# Minibinder edits against a YraN family protein from Luteibacter

Target sequence: MHENIRSTLARRVIGDRYEDAARLYLEDHGLRFVRANFLCRFGEVDLVMLEREVLVFIEVRYRRSGSYGGALASVTKAKQQRLISTAHVWFAAHPWDAGRPCRFDVMAFEGDTVEWVRGAFDA

Starting binder sequence: MKIKEFADKLLEKKIKVLEKVLKDKENGIPFEAEKYGLKPKSKSANLIEKSNPEILKEVIKELKEELQ

Predicted complex (target, then binder):
Amino acid sequence: MHENIRSTLARRVIGDRYEDAARLYLEDHGLRFVRANFLCRFGEVDLVMLEREVLVFIEVRYRRSGSYGGALASVTKAKQQRLISTAHVWFAAHPWDAGRPCRFDVMAFEGDTVEWVRGAFDA
Amino acid sequence: MKIKEFADKLLEKKIKVLEKVLKDKENGIPFEAEKYGLKPKSKSANLIEKSNPEILKEVIKELKEELQ
Repeated sequence: MHENIRSTLARRVIGDRYEDAARLYLEDHGLRFVRANFLCRFGEVDLVMLEREVLVFIEVRYRRSGSYGGALASVTKAKQQRLISTAHVWFAAHPWDAGRPCRFDVMAFEGDTVEWVRGAFDA
Repeated sequence: MKIKEFADKLLEKKIKVLEKVLKDKENGIPFEAEKYGLKPKSKSANLIEKSNPEILKEVIKELKEELQ
């Protein structure tokens, strides 16, 4: 149990670093921060941001070596569905956001590069 | 600024927070997430609160090695 707490904390701090970097990157590109780490029973969304009137749900990925496909390829269909389900929970919990257009973005960090796929998949 | 340099600066900041928590725990100071700029009841804050000083020392060491 102690080793699980240690490794979980270390990985979360390392992962939080890239979520923080993604947030600042997106803010520098004109998006406004709404929420980090929105969690429900169906899944978790790393970042929720606003680009003008569009509510943007963002999955943040980190790869240390060797890329296979692009940022979208790193997000499985199962994860895509969990993100879609989590977005539905968001709208139920935030009624005044109802009617806003939304989209799902993926950001992947690899070394010194970032790939940002806007509208990576549809609900 | 390169993405890695930026991410490393953020990691350094988080290490300093953990070092402060470690020092406070060693001195018997009760944990309060807001004191360290952490969101109360977040997963990170809960994990840090449950971590004894030995776990925190090991985490800090691992994070510093990540910077190298």

All structures and binding effects here are computed, and none has been measured.

## Helix contacts and the helix 2–3 loop

Modelling of E to I at position 62 places the mutant level with the baseline, the starting binder. This helix 3 residue trades a salt bridge with target R6 for packing against target R6 and A10, while binder L10 loses target A21. The gains and losses may cancel, and E62 stays.

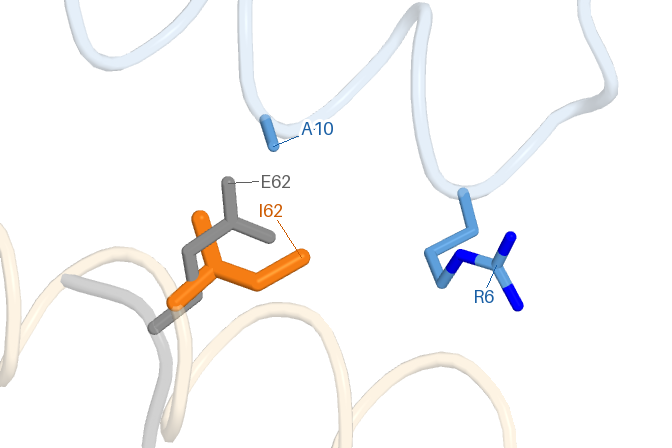
E to I at position 62 beside target R6 and A10, with the old side chain gray, the new one orange and target residues blue. In every panel, a dashed line is a polar contact in that particular model; the discussion ignores those that don't recur across predictions.

Introduced into helix 1, I to R at position 3 lowers the predicted affinity. Binder I3 rests against target Y25, F109 and V114, a hydrophobic patch that probably accommodates a charge poorly. The mutant cannot be placed reliably, and I3 is retained.

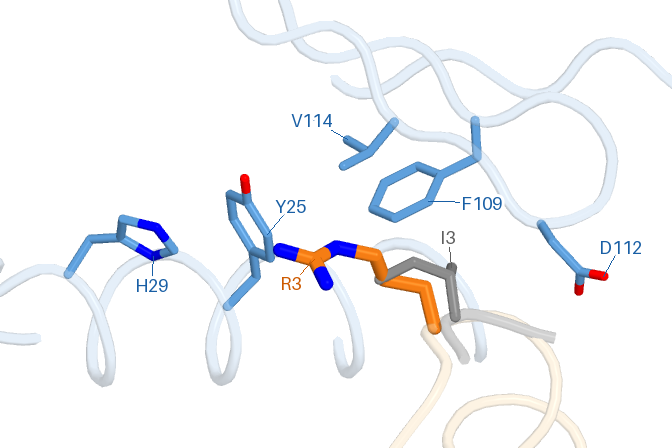
I to R at position 3, overlaid on the earlier design's pose, near target Y25, F109 and V114.

For K to R at position 14, the computed verdict is neutral for binding. In helix 1, the lysine lies against target V13 and D16 and forms a salt bridge with target D20. Arginine keeps only V13, and binder L10 loses target A21. These losses do not explain the tie, and K14 stays.

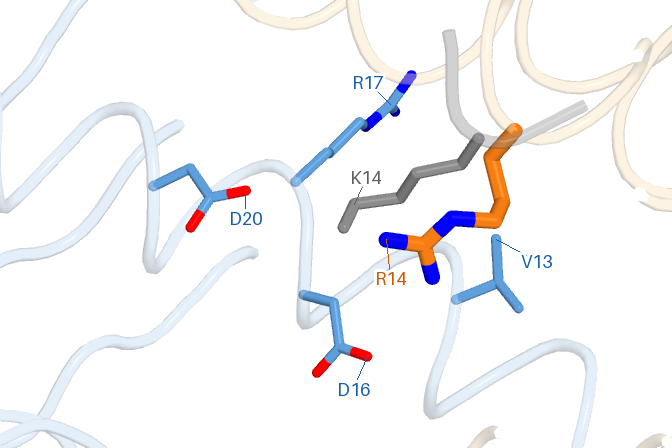
K to R at position 14, with target V13, D16, R17 and D20.

Changing S to G at position 51 has no net effect on predicted binding. This loop serine only grazes target I5 and L9, so there is probably little to lose, though the mutant's pose is uncertain. The baseline is unchanged.

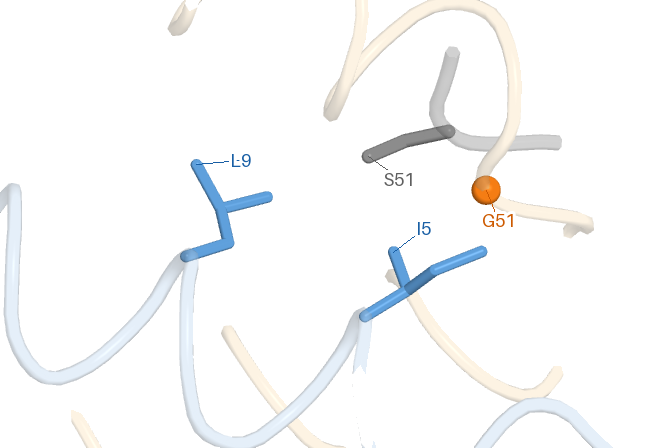
S to G at position 51, with target I5 and L9.

The prediction for K to Y at position 43 is on a par with the baseline. This helix 2 lysine leans on target R12 despite their like charges. Tyrosine would remove that repulsion, but without a dependable pose the lack of benefit is unexplained. K43 stays.

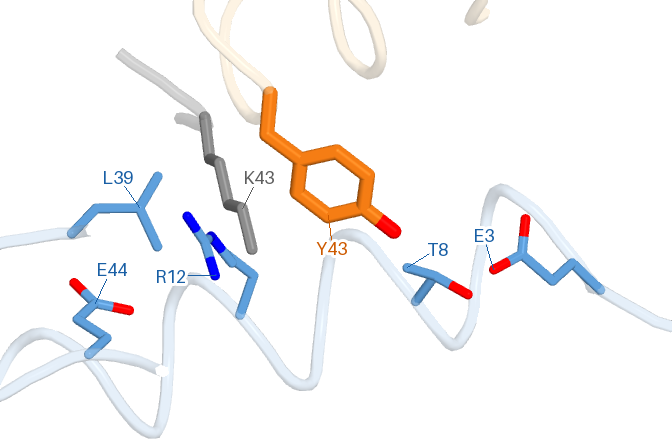
K to Y at position 43, near target T8, R12, L39 and E44.

## Helix 1 and the loop before helix 2

With L to F at position 10, predicted affinity improves. The helix 1 leucine packs against target D20 and A21, whereas the ring reaches D20 and L24. Binder K43 also gains a salt bridge with target E44, and binder E66 packs against target R17. The longer reach may help, and this mutant becomes the baseline.

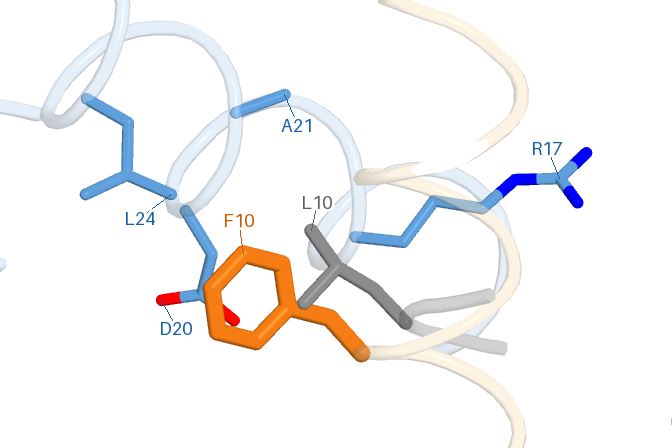
L to F at position 10, with target D20, A21 and L24.

K to N at position 4 is predicted to destabilize binding. Binder K4, in helix 1, has a backbone hydrogen bond with target D112. Removing a positive charge near that aspartate may matter, but the mutant's pose is too uncertain to tell. K4 is kept.

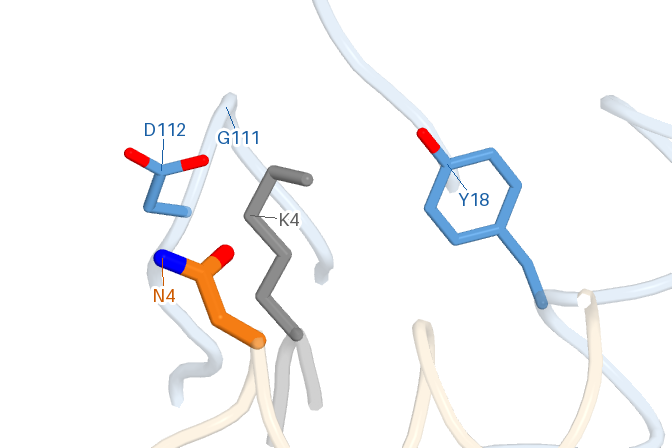
K to N at position 4, near target G111 and D112.

Changing K to R at position 39 leaves modelled binding about the same. The loop lysine brushes target R35 and A36, and arginine puts its positive charge close to R35. Any repulsion seems to cost little, and the baseline stands.

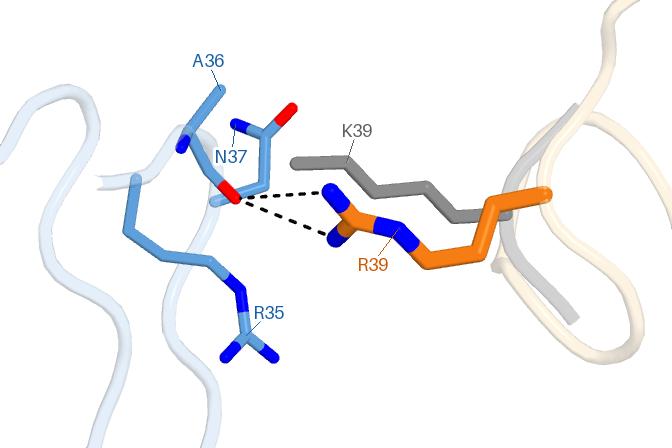
K to R at position 39, with target R35, A36 and N37.

Modelling puts A to W at position 7 far below the baseline. This helix 1 alanine sits against target R17 and Y18, and no reliable pose emerges with tryptophan. The bulky ring probably cannot fit where a methyl group does, so A7 stays.

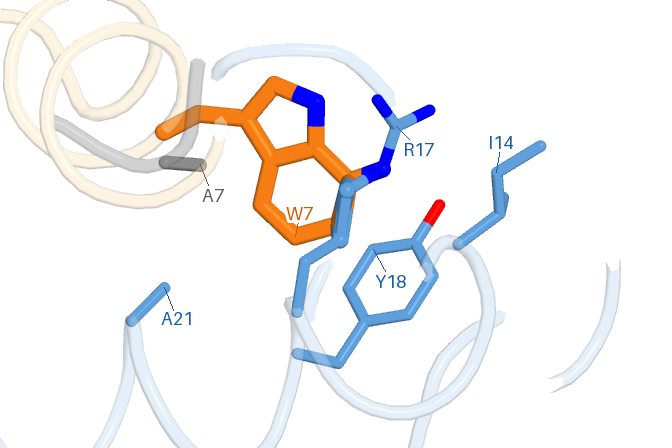
A to W at position 7, near target I14, R17, Y18 and A21.

Introducing F to L at position 6 raises the predicted affinity. In the baseline, this helix 1 ring contacts only target L24, while leucine contacts both A21 and L24. The smaller side chain may settle more closely onto the target helix. The edit is carried forward.

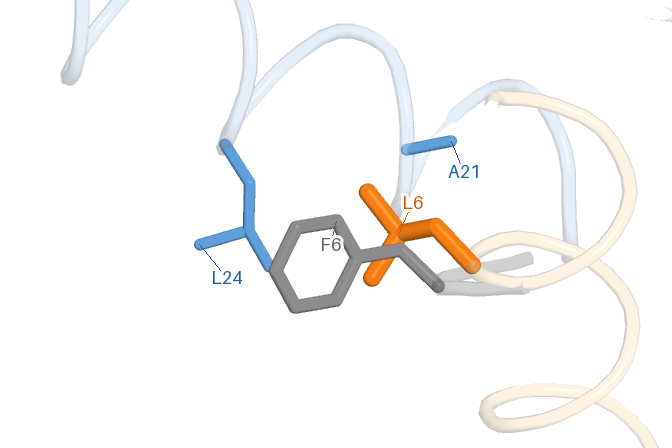
F to L at position 6, with target A21 and L24.

## The binder's loops and the target's long helix

For S to A at position 51, the predicted verdict is neutral. Alanine skims target I5 and L9 just as serine does. Together with the glycine mutant, this suggests the hydroxyl contributes little. The baseline keeps S51.

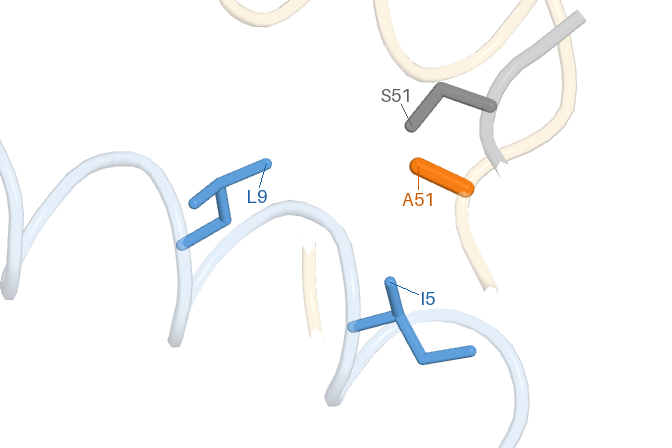
S to A at position 51, with target I5 and L9.

K to R at position 14, made on the current baseline, again has no net effect on computed binding. Arginine keeps target V13, D16 and the salt bridge to D20, adds a bridge to D16 and loses packing against R17. Binder I3 gains target T113. Either basic residue seems to serve, and K14 remains.

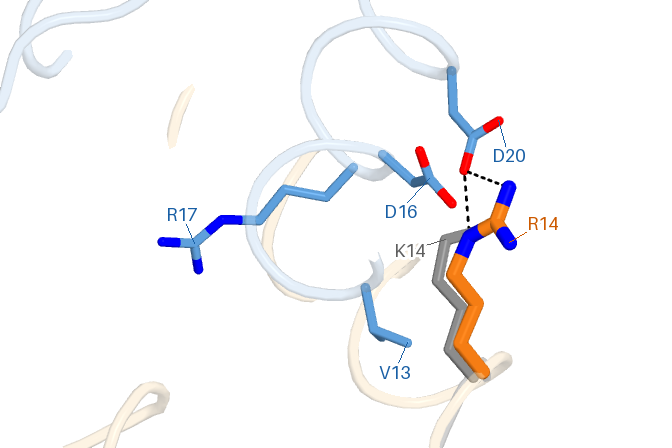
K to R at position 14 on the current baseline, with target V13, D16, R17 and D20.

The prediction for K to E at position 39 matches the baseline. The lysine only brushes target A36, whereas glutamate forms a salt bridge with target R35, and binder K43 gains target L39. Since neither charge helps, this loop position may be too exposed to water to matter. The edit is dropped.

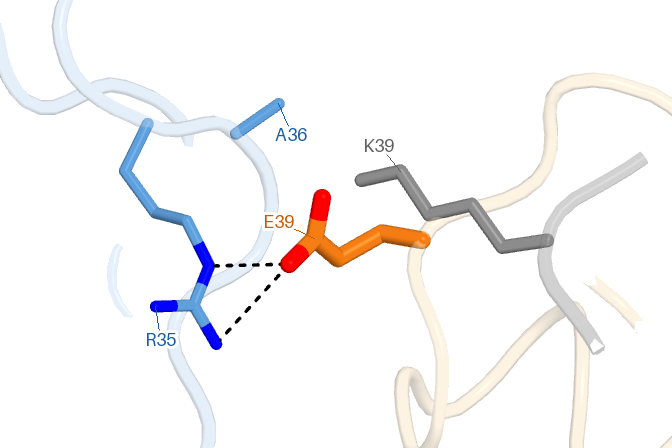
K to E at position 39, with target R35 and A36.

With V to I at position 59, predicted affinity falls. The helix 3 valine fits against target R6, L9 and A10. Isoleucine loses A10, and binder I55 loses target I5, which suggests the extra carbon nudges the helices apart. V59 is retained.

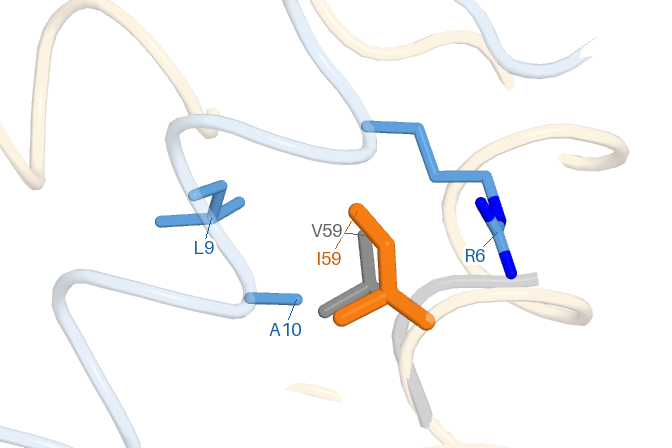
V to I at position 59, with target R6, L9 and A10.

## Helix 1 and the start of helix 3

F to R at position 10 is predicted to stabilize binding. The ring lies against target R17, D20, A21 and L24. Arginine gives up A21 and L24, but forms salt bridges with target D16, E19 and D20 and a hydrogen bond to the backbone of D16. Binder I3 gains target Y18, while binder D8 and L11 lose target R17 and binder K14 loses D16. Matching the acidic cluster appears to outweigh the losses, and this mutant becomes the baseline.

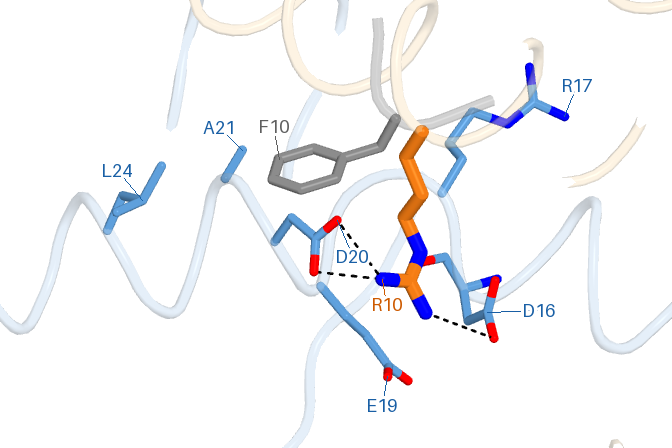
F to R at position 10, with target D16, E19, D20 and L24.

Changing I to L at position 3 enhances predicted binding. Leucine keeps the packing against target F109, D112 and V114 and the backbone hydrogen bond with D112, but loses target Y18. The contacts do not explain the gain, although leucine generally suits a helix better than isoleucine. The edit joins the baseline.

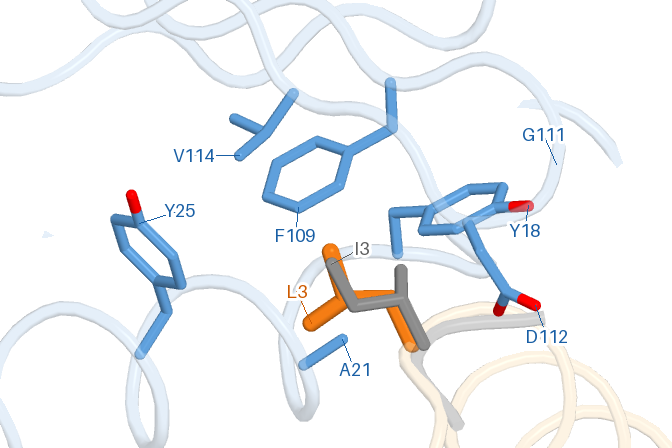
I to L at position 3, with target Y18, F109, D112 and V114.

Modelling of R to F at position 10 places it far below the baseline. The ring recovers target A21 and L24 but forfeits the salt bridges and hydrogen bond at the acidic cluster. Binder D8 and L11 regain target R17, and binder L3 gains T113, while binder K4, E62 and E66 lose target G111, I14 and R64, respectively. This reversal supports charge pairing as the advantage of binder R10, which stays.

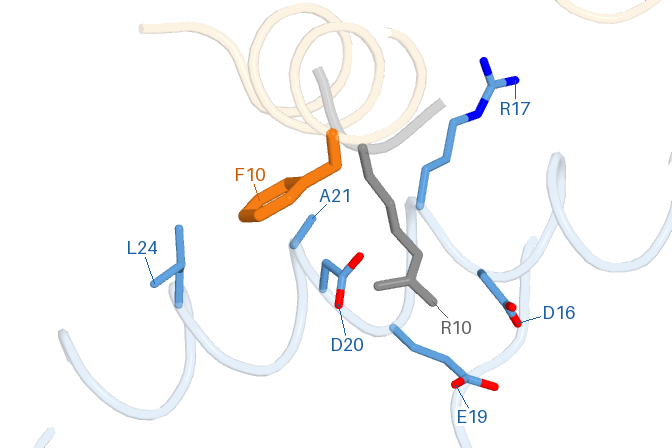
R to F at position 10, with target D16, E19, D20, A21 and L24.

E to K at position 54 conserves the predicted affinity. Neither side chain at this helix 3 position touches the target consistently, which probably explains the tie, although binder E58 loses its salt bridge with target R6. E54 is kept.

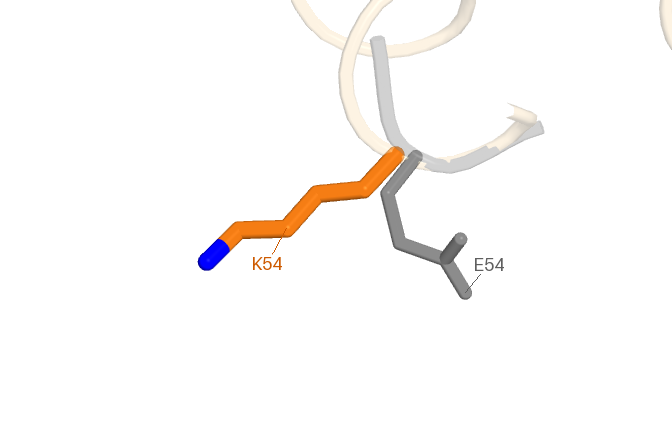
E to K at position 54, with no target residue near enough to be drawn.

## The whole interface

The best design carries I to L at position 3, F to L at position 6 and L to R at position 10. It is predicted to bind far better than the starting binder, with a confidently modelled interface.

Final binder sequence: MKLKELADKRLEKKIKVLEKVLKDKENGIPFEAEKYGLKPKSKSANLIEKSNPEILKEVIKELKEELQ

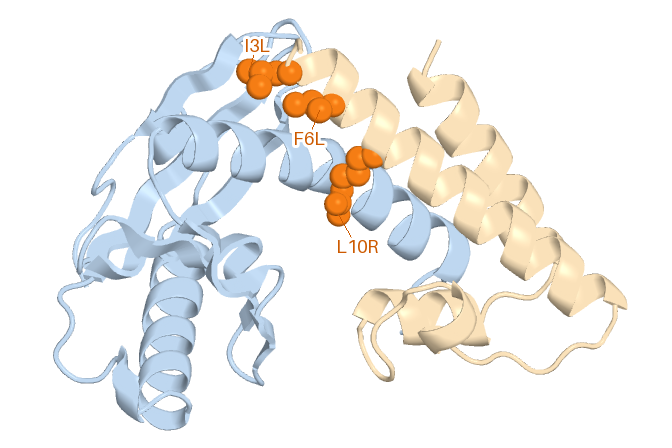
The final complex, with the target pale blue, the binder pale orange and side chains that differ from the start as orange spheres.

The predictions favor a helix 1 that matches each patch it crosses. Leucine suits binder position 3, against target F109 and V114, and position 6, against target A21 and L24. Lysine is preferred to asparagine at position 4, by target D112, and a small residue fits position 7, against target R17 and Y18. At position 10, arginine paired with target D16, E19 and D20 is favored over phenylalanine, which in turn beats leucine.

In the model, binder L47, I48, I55, V59 and L63 provide hydrophobic cover along the target helix from I5 to I14. Binder E58 and E62 pair with target R6, and binder E66 with target R17 and R64, although position 62 also accepts isoleucine. The edits tried at binder positions 14, 39, 43, 51 and 54 make little predicted difference. The predictions argue against a positive charge at position 3, added bulk at positions 7 and 59, and giving up the arginine at position 10.